The target is a four helix bundle protein from Candidatus Nomurabacteria, possibly a single domain of it: MEIPIVQKTYEVYKGVVDINNHLDKRWRYSLGHSLEESVLALLDSLIMAKHAPKPIKISYLLKSMSHLEISRLKLRLFLEFKVVKNETNLFKIQLHNEEIGKMLGGGG

The starting design is an 86-residue minibinder: ESLLDELLEDDDDPELRADLKLLVKIFQDELRAFGKDAIKKGKFNITPSDIKEVVRKAMEKAKPKVSAGNRDAIEKFYRDIEAVLD

Predicted starting complex, target first:
Amino acid sequence: MEIPIVQKTYEVYKGVVDINNHLDKRWRYSLGHSLEESVLALLDSLIMAKHAPKPIKISYLLKSMSHLEISRLKLRLFLEFKVVKNETNLFKIQLHNEEIGKMLGGGG
Amino acid sequence: ESLLDELLEDDDDPELRADLKLLVKIFQDELRAFGKDAIKKGKFNITPSDIKEVVRKAMEKAKPKVSAGNRDAIEKFYRDIEAVLD
Repeated sequence: MEIPIVQKTYEVYKGVVDINNHLDKRWRYSLGHSLEESVLALLDSLIMAKHAPKPIKISYLLKSMSHLEISRLKLRLFLEFKVVKNETNLFKIQLHNEEIGKMLGGGG
Repeated sequence: ESLLDELLEDDDDPELRADLKLLVKIFQDELRAFGKDAIKKGKFNITPSDIKEVVRKAMEKAKPKVSAGNRDAIEKFYRDIEAVLD
């Protein structure tokens, strides 16, 4: 992981996978899978923002912001529906997402 | 320094750079408003069409605030954004 924002997002992904491995099946294949997909899409779009042809890099930046916000939404739903008993790891992921947001737009 | 700052590092046009930063800020605000409304409605299924609507709203708000000479460039970025959302 050579790029700080990509490294941070990969840490979020690993955190989500770990949470999903301990979820009830009814959540794991619904909201849990959905959150995992959103974080992968964020990671993919960040890589494209760094490596895509110059005229479209900022379009991938906006796509990344979208996936970050979608991930934030789904994390709030985890809390609202009490999907997990121990919320410590969710709060850690929320803090990572705040840092990613600052890295995207300078804290904005 | 942010990814936005890195992507705008090229010294093409300081006025366009400022306009793009304004667009990104307005887009962030629209995304946050969308997320807040989605929570209120209990909406889980966020589609590319939902995000394209956020893009449209952000562009409408940005157009009167950007330099007149940059409006065509900003509209081109809007179309490019829609293409990458598919």

The site is largely helical. Binder helix 1 lies against target K54, K57, L61 and L104, and helix 2 runs along target L62, M65, E69 and L73. A binder loop reaches target L77 and F81, while helix 4 meets target S59 and K63. All structures and binding effects here are computed, not measured.

Each variant is made from and compared with the reference, the best design so far. Residues belong to the binder unless labelled as the target's.

Problem: What does L85W do near the end of helix 4?

Solution: It is predicted to diminish binding. Leucine touches target K63, and tryptophan extends to target S66 and H67 as well. The wider contact does not explain the loss, though this polar patch may offer little to a large ring.

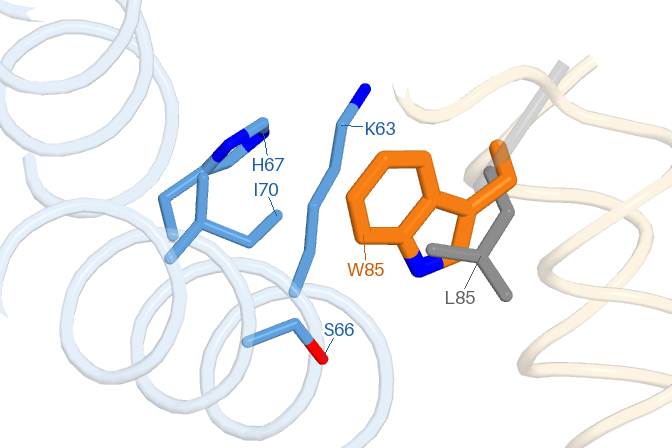
L85W beside target K63, S66 and H67, with the old side chain gray, the new one orange and target residues blue. Throughout, dashed lines are the polar contacts of just the one model drawn; the text goes by what most predictions agree on, which may be fewer bonds.

Problem: How does V84W, one position earlier, fare?

Solution: Predicted affinity is lower. Valine sits against target S59 and Y60, with a backbone hydrogen bond to target K63. Tryptophan gives these up to lie along target K63, S66 and H67. Distant contacts disappear too, suggesting that its bulk unseats the binder.

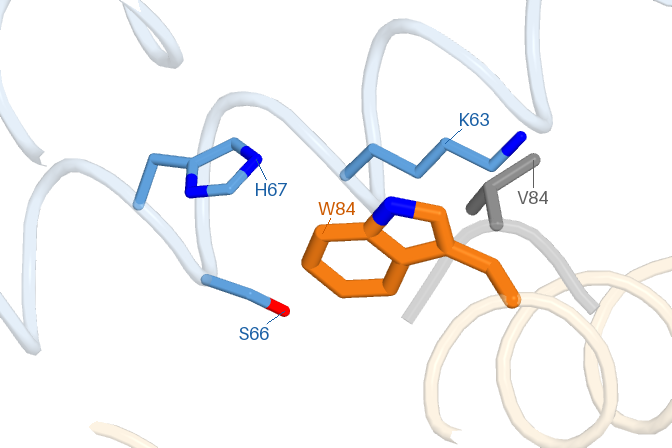
V84W near target K63, S66 and H67, with the old binder laid onto the new pose.

Problem: What follows from L4M + L31P + F77E, in helices 1, 2 and 4?

Solution: Predicted affinity falls sharply, and the variant cannot be placed reliably. In the reference, L4 touches target L61, L31 meets target M65, S66 and E69, and F77 covers target I58. Proline can break a helix and glutamate is a poor partner for isoleucine, but no edit is isolated.

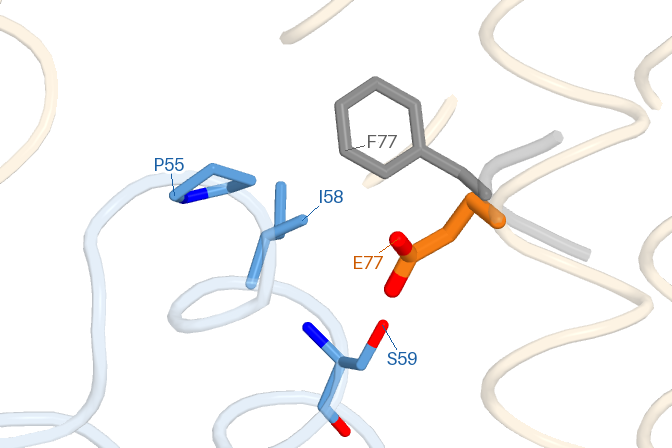
F77E near target P55, I58 and S59, with the variant laid onto the earlier design's pose.

Problem: What is the effect of S2G + L7A + V84L?

Solution: The set is predicted to diminish binding. Position 2 only grazes the target either way. In helix 1, L7 rests on target K57 and L61, whereas alanine touches only target I58. L84 trades target S59 and Y60 for target K63 and H67. The binder shifts, perhaps because both helices lose their fit.

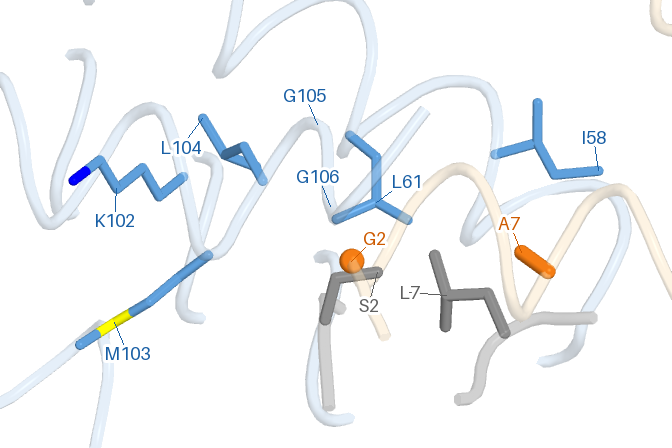
L7A and S2G with target I58, L61 and K102 through G106.

Problem: How does D12A + L20Y + F44R compare?

Solution: Its predicted affinity is lower. Position 12 makes no lasting contact, and Y20 in helix 2 keeps target I58 while adding target L62. In the loop, arginine retains target F81 but swaps target L77 for target W27. A charge may suit this hydrophobic patch poorly, though the other edits could contribute.

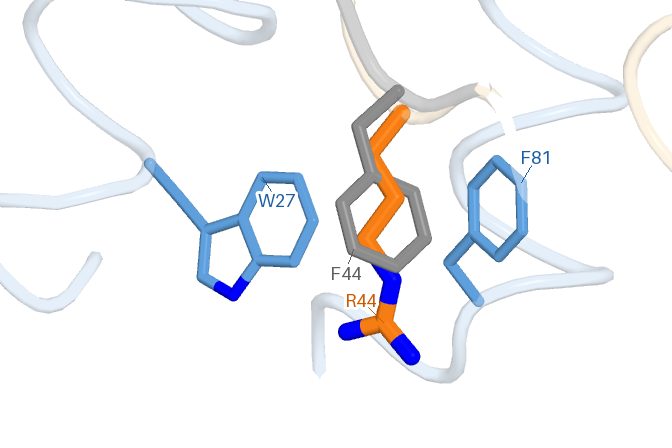
F44R near target W27 and F81, with the old binder laid onto the new pose.

Problem: What does G35A do in helix 2?

Solution: It is predicted to boost binding greatly. Glycine hardly reaches target E69 and L73, while alanine's methyl group settles against that leucine. Alanine also favors a helix, so it probably both fills a gap and steadies the backbone. R32 gains a salt bridge to target E69, and F44 moves from target F81 toward target S30 and L31. This variant becomes the reference.

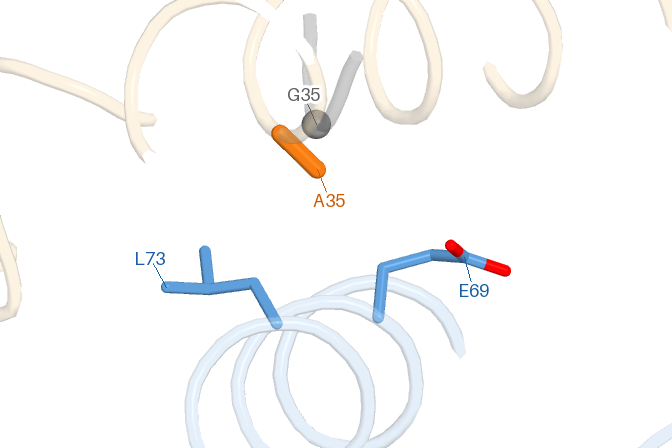
G35A beside target E69 and L73.

Problem: What comes of D10Q + K43Y + F44W?

Solution: Predicted affinity is higher. Q10 still touches target K54, without aspartate's salt bridge, and loop position 43 stays marginal. Tryptophan at 44 keeps target L31, K74 and L77, leaves target S30 and S34, and reaches target F81. Better hydrophobic coverage is a plausible cause, but the credit belongs to the set. All three edits enter the reference.

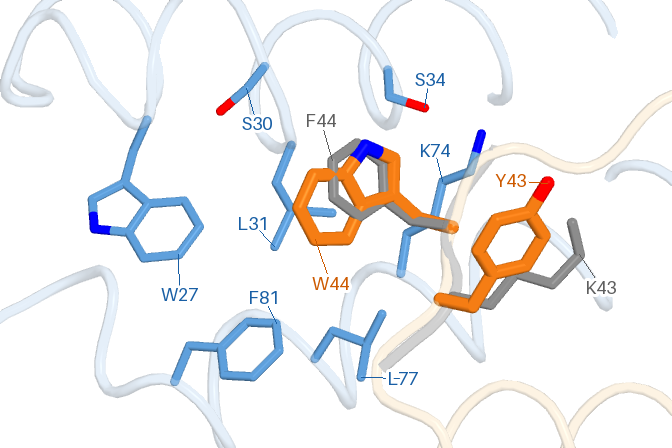
F44W and K43Y with target residues including L31, K74, L77 and F81.

Problem: How does S2T + L4V + D80N fare?

Solution: Predicted binding is about the same, so the reference stands. T2 now touches target G105. V4 adds target I58 and M65 while keeping target L61 and the backbone hydrogen bond to target L104. Position 80 still only brushes target S59. The added contacts bring no evident net benefit.

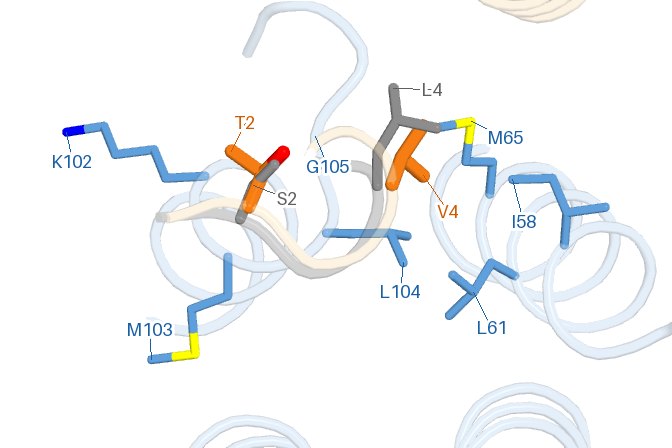
L4V and S2T with target I58, L61, M65, L104 and G105.

Problem: What happens with L4Y + A35V + D80E?

Solution: Predicted affinity hardly moves. Y4 keeps leucine's contacts and adds target G105 and G106, V35 touches target E69 as well as target L73, and E80 reaches target I56. Meanwhile L31 loses target M65, and Q28 and R32 lose target G106. Gains and losses may cancel.

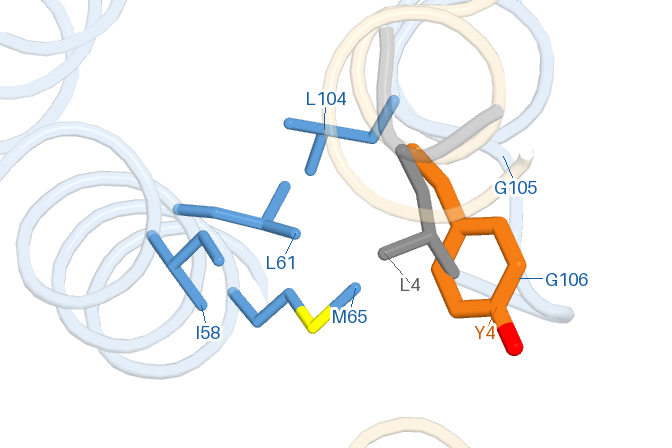
L4Y with target L61, L104, G105 and G106.

Problem: What does L7F + L31R + V84I do?

Solution: It is predicted to diminish binding greatly, and no dependable binding arrangement emerges. The original residues meet target L61, M65 and Y60, respectively, among others. Each replacement is larger, and arginine adds a charge mid-interface, so crowding or charge burial could be responsible.

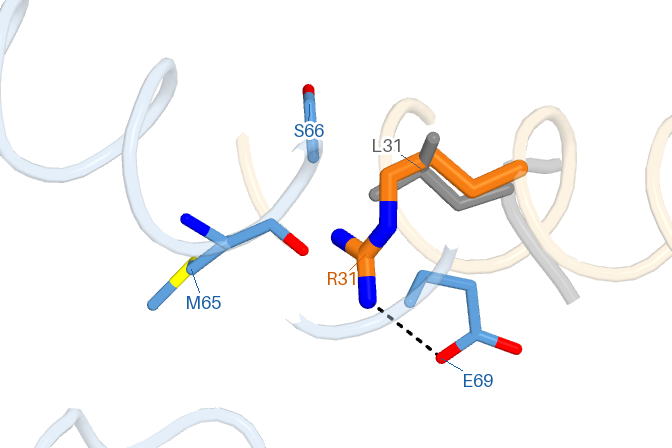
L31R with target M65, S66 and E69.

Problem: What does S2G do by itself?

Solution: Predicted binding is essentially unchanged. Both residues skim target K102 through G105, and nearby backbone hydrogen bonds merely rearrange. Although the reference has since changed, this points toward L7A or V84L as the source of the earlier loss.

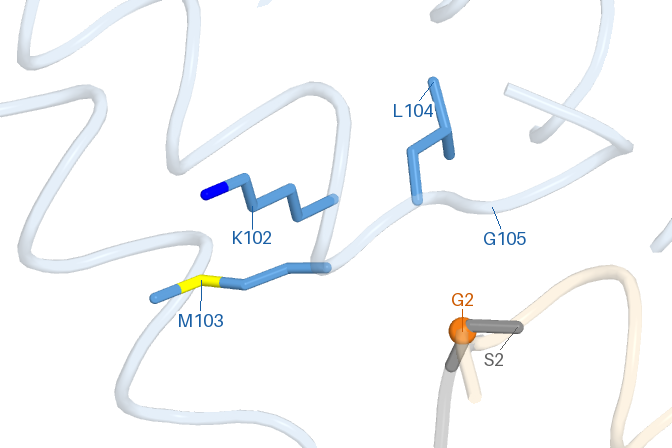
S2G beside target K102, M103, L104 and G105.

Problem: How does L7S + Y43S + V84W compare?

Solution: Predicted affinity drops. Serine at 7 keeps target I58 but loses target K57 and L61, and position 43 remains peripheral. This time W84 preserves the backbone hydrogen bond to target K63 and touches target I56, S59 and Y60. Lost hydrophobic contact at 7 may matter, but V84W was also unfavorable alone.

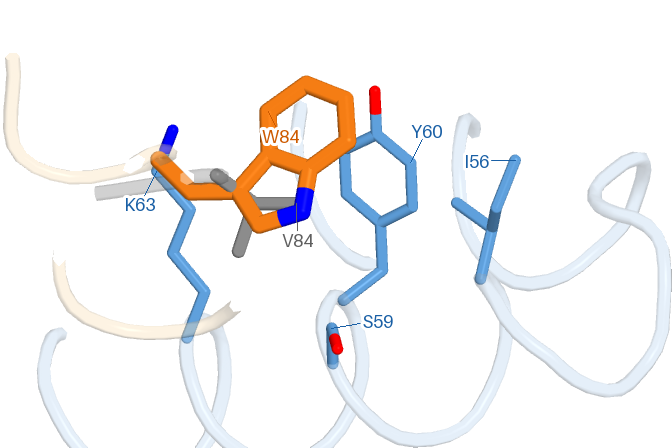
V84W with target I56, S59, Y60 and K63.

Problem: What is the effect of Q10R + R32H + L85V?

Solution: There is no appreciable change in predicted binding. R10 brings a like charge close to target K54. H32 replaces the salt bridge to target E69 with a hydrogen bond and loses target G106, but escapes repulsion from target R72. Position 85 stays at the fringe of target K63. The charge effects may offset each other.

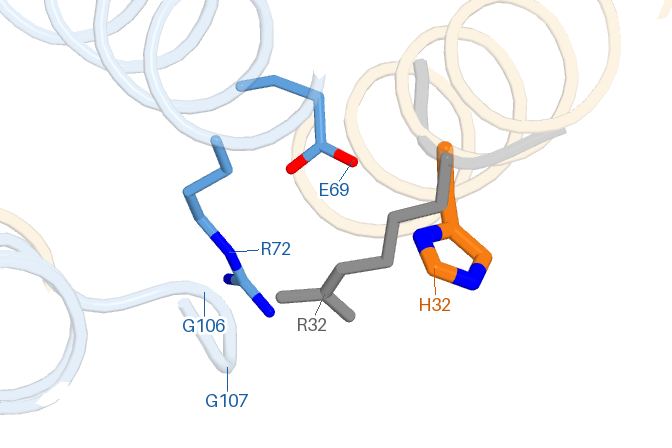
R32H with target E69, R72, G106 and G107.

Problem: What follows from R32K + W44Y + D80Y?

Solution: Predicted affinity holds level. Lysine, like arginine, pairs with target E69 and sits near target R72. Y44 loses target F81 but covers target S30, L31, S34, K74 and L77, much as phenylalanine did. Y80 reaches target I56. Another aromatic ring seems acceptable at 44, at least in this combination.

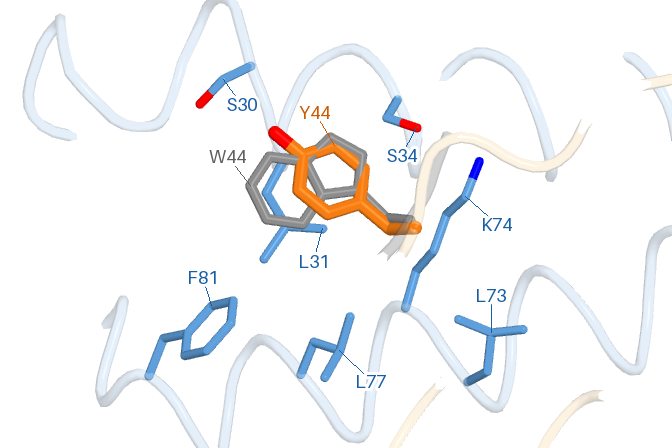
W44Y with target S30, L31, S34, K74, L77 and F81.

Problem: What does I39Y do in helix 2?

Solution: It leaves predicted binding much as it was. Isoleucine touches target L73 and R76. Tyrosine keeps the arginine, reaches target L77 and hydrogen bonds to target E80. However, both it and A35 lose target L73, and R32 loses its salt bridge, which may cancel the benefit.

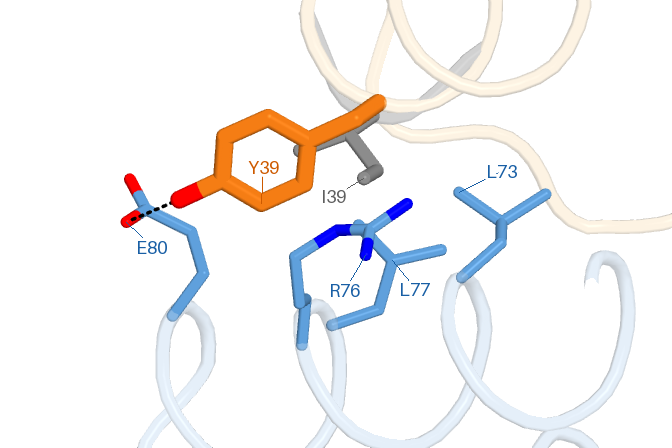
I39Y with target L73, R76, L77 and E80.

Problem: How does L3V + Q10F + W44V fare?

Solution: Predicted affinity is far lower. V3 keeps target L61 but loses target L104, while F10 still touches target K54. Of the patch that tryptophan covered, V44 reaches only target L77. Shortening the side chain at either 3 or 44 could be costly.

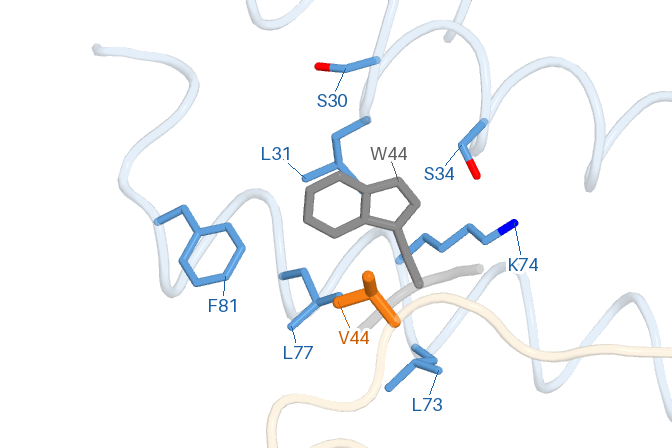
W44V with target L31, K74, L77 and F81.

Problem: What does W44V do alone?

Solution: This edit is predicted to diminish binding greatly. Valine again holds only target L77, abandoning target L31, K74 and F81. It is apparently too short to span the patch, and it could account for the preceding loss without help from the other edits.

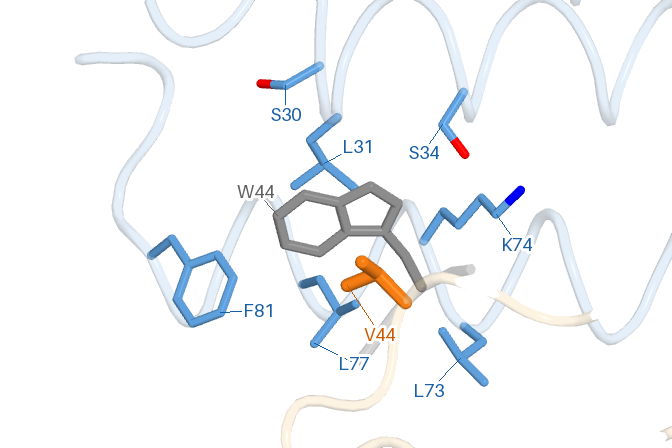
W44V alone, with target S30, L31, S34, K74, L77 and F81.

Problem: What comes of L3V + L31R + A38M?

Solution: Predicted affinity falls a long way. V3 again loses target L104, and M38 touches target L73 as alanine did. R31 keeps leucine's neighbors and forms a salt bridge with target E69, while R32 loses its own and Q28 leaves target M65. Arginine at 31 may disrupt helix 2's fit, though neither variant carrying it tests it alone.

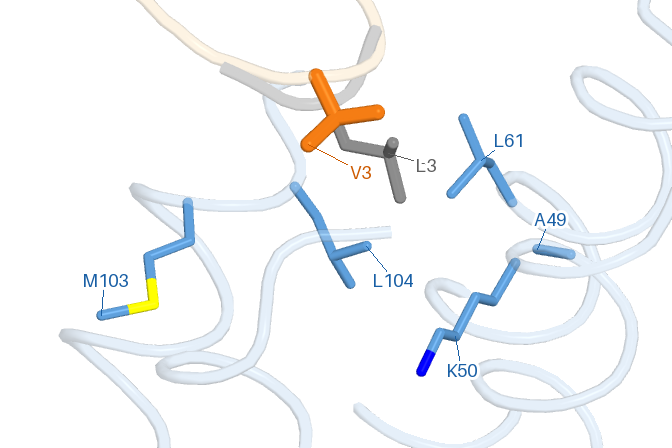
L3V with target K50, L61, M103 and L104.

Problem: What does I81V do in helix 4?

Solution: Predicted binding is about equal. Valine reaches target S59 and L62 just as isoleucine does, so the extra carbon appears dispensable.

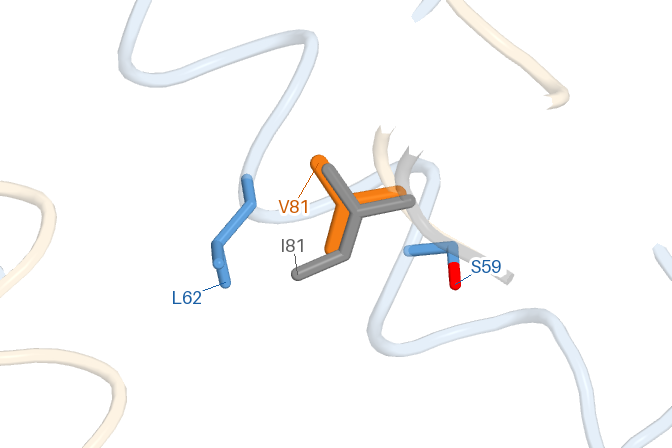
I81V beside target S59 and L62.

The best design carries D10Q + G35A + K43Y + F44W, and its predicted affinity is far higher than the start's: ESLLDELLEQDDDPELRADLKLLVKIFQDELRAFAKDAIKKGYWNITPSDIKEVVRKAMEKAKPKVSAGNRDAIEKFYRDIEAVLD

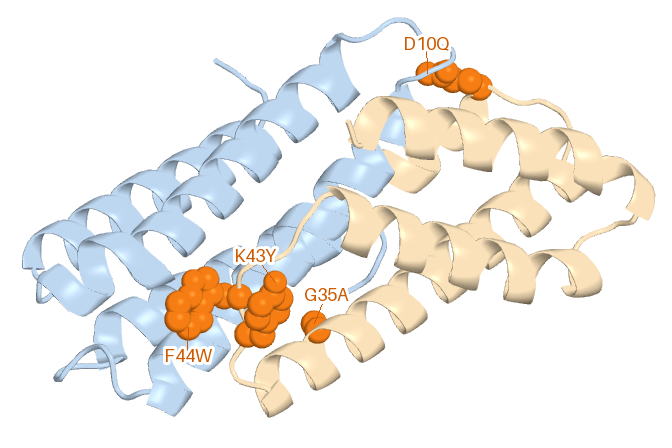
The final complex, with the target pale blue, the binder pale orange and side chains that differ from the start as orange spheres.

The predictions favor a binder that follows this target's hydrophobic surface closely. The clearest preferences are alanine over glycine at 35, against target L73, and a large aromatic side chain at 44, spanning target L31, K74 and L77. The best design has tryptophan there, which also reaches target F81.

Evidence from combined edits supports keeping leucine at 3 and 7 around target L61, leucine at 31 against target M65, and phenylalanine at 77 over target I58. Position 84 does best with valine beside target S59 and Y60, and 81 accepts valine or isoleucine. Positions 2, 4, 10, 32, 39 and 80 appear more tolerant, and extra contacts there bring no clear predicted gain.

The predictions argue against valine at 44 and tryptophan at 84 or 85. Less directly, they discourage small residues at 7, proline or arginine at 31, and charged side chains at 44 or 77.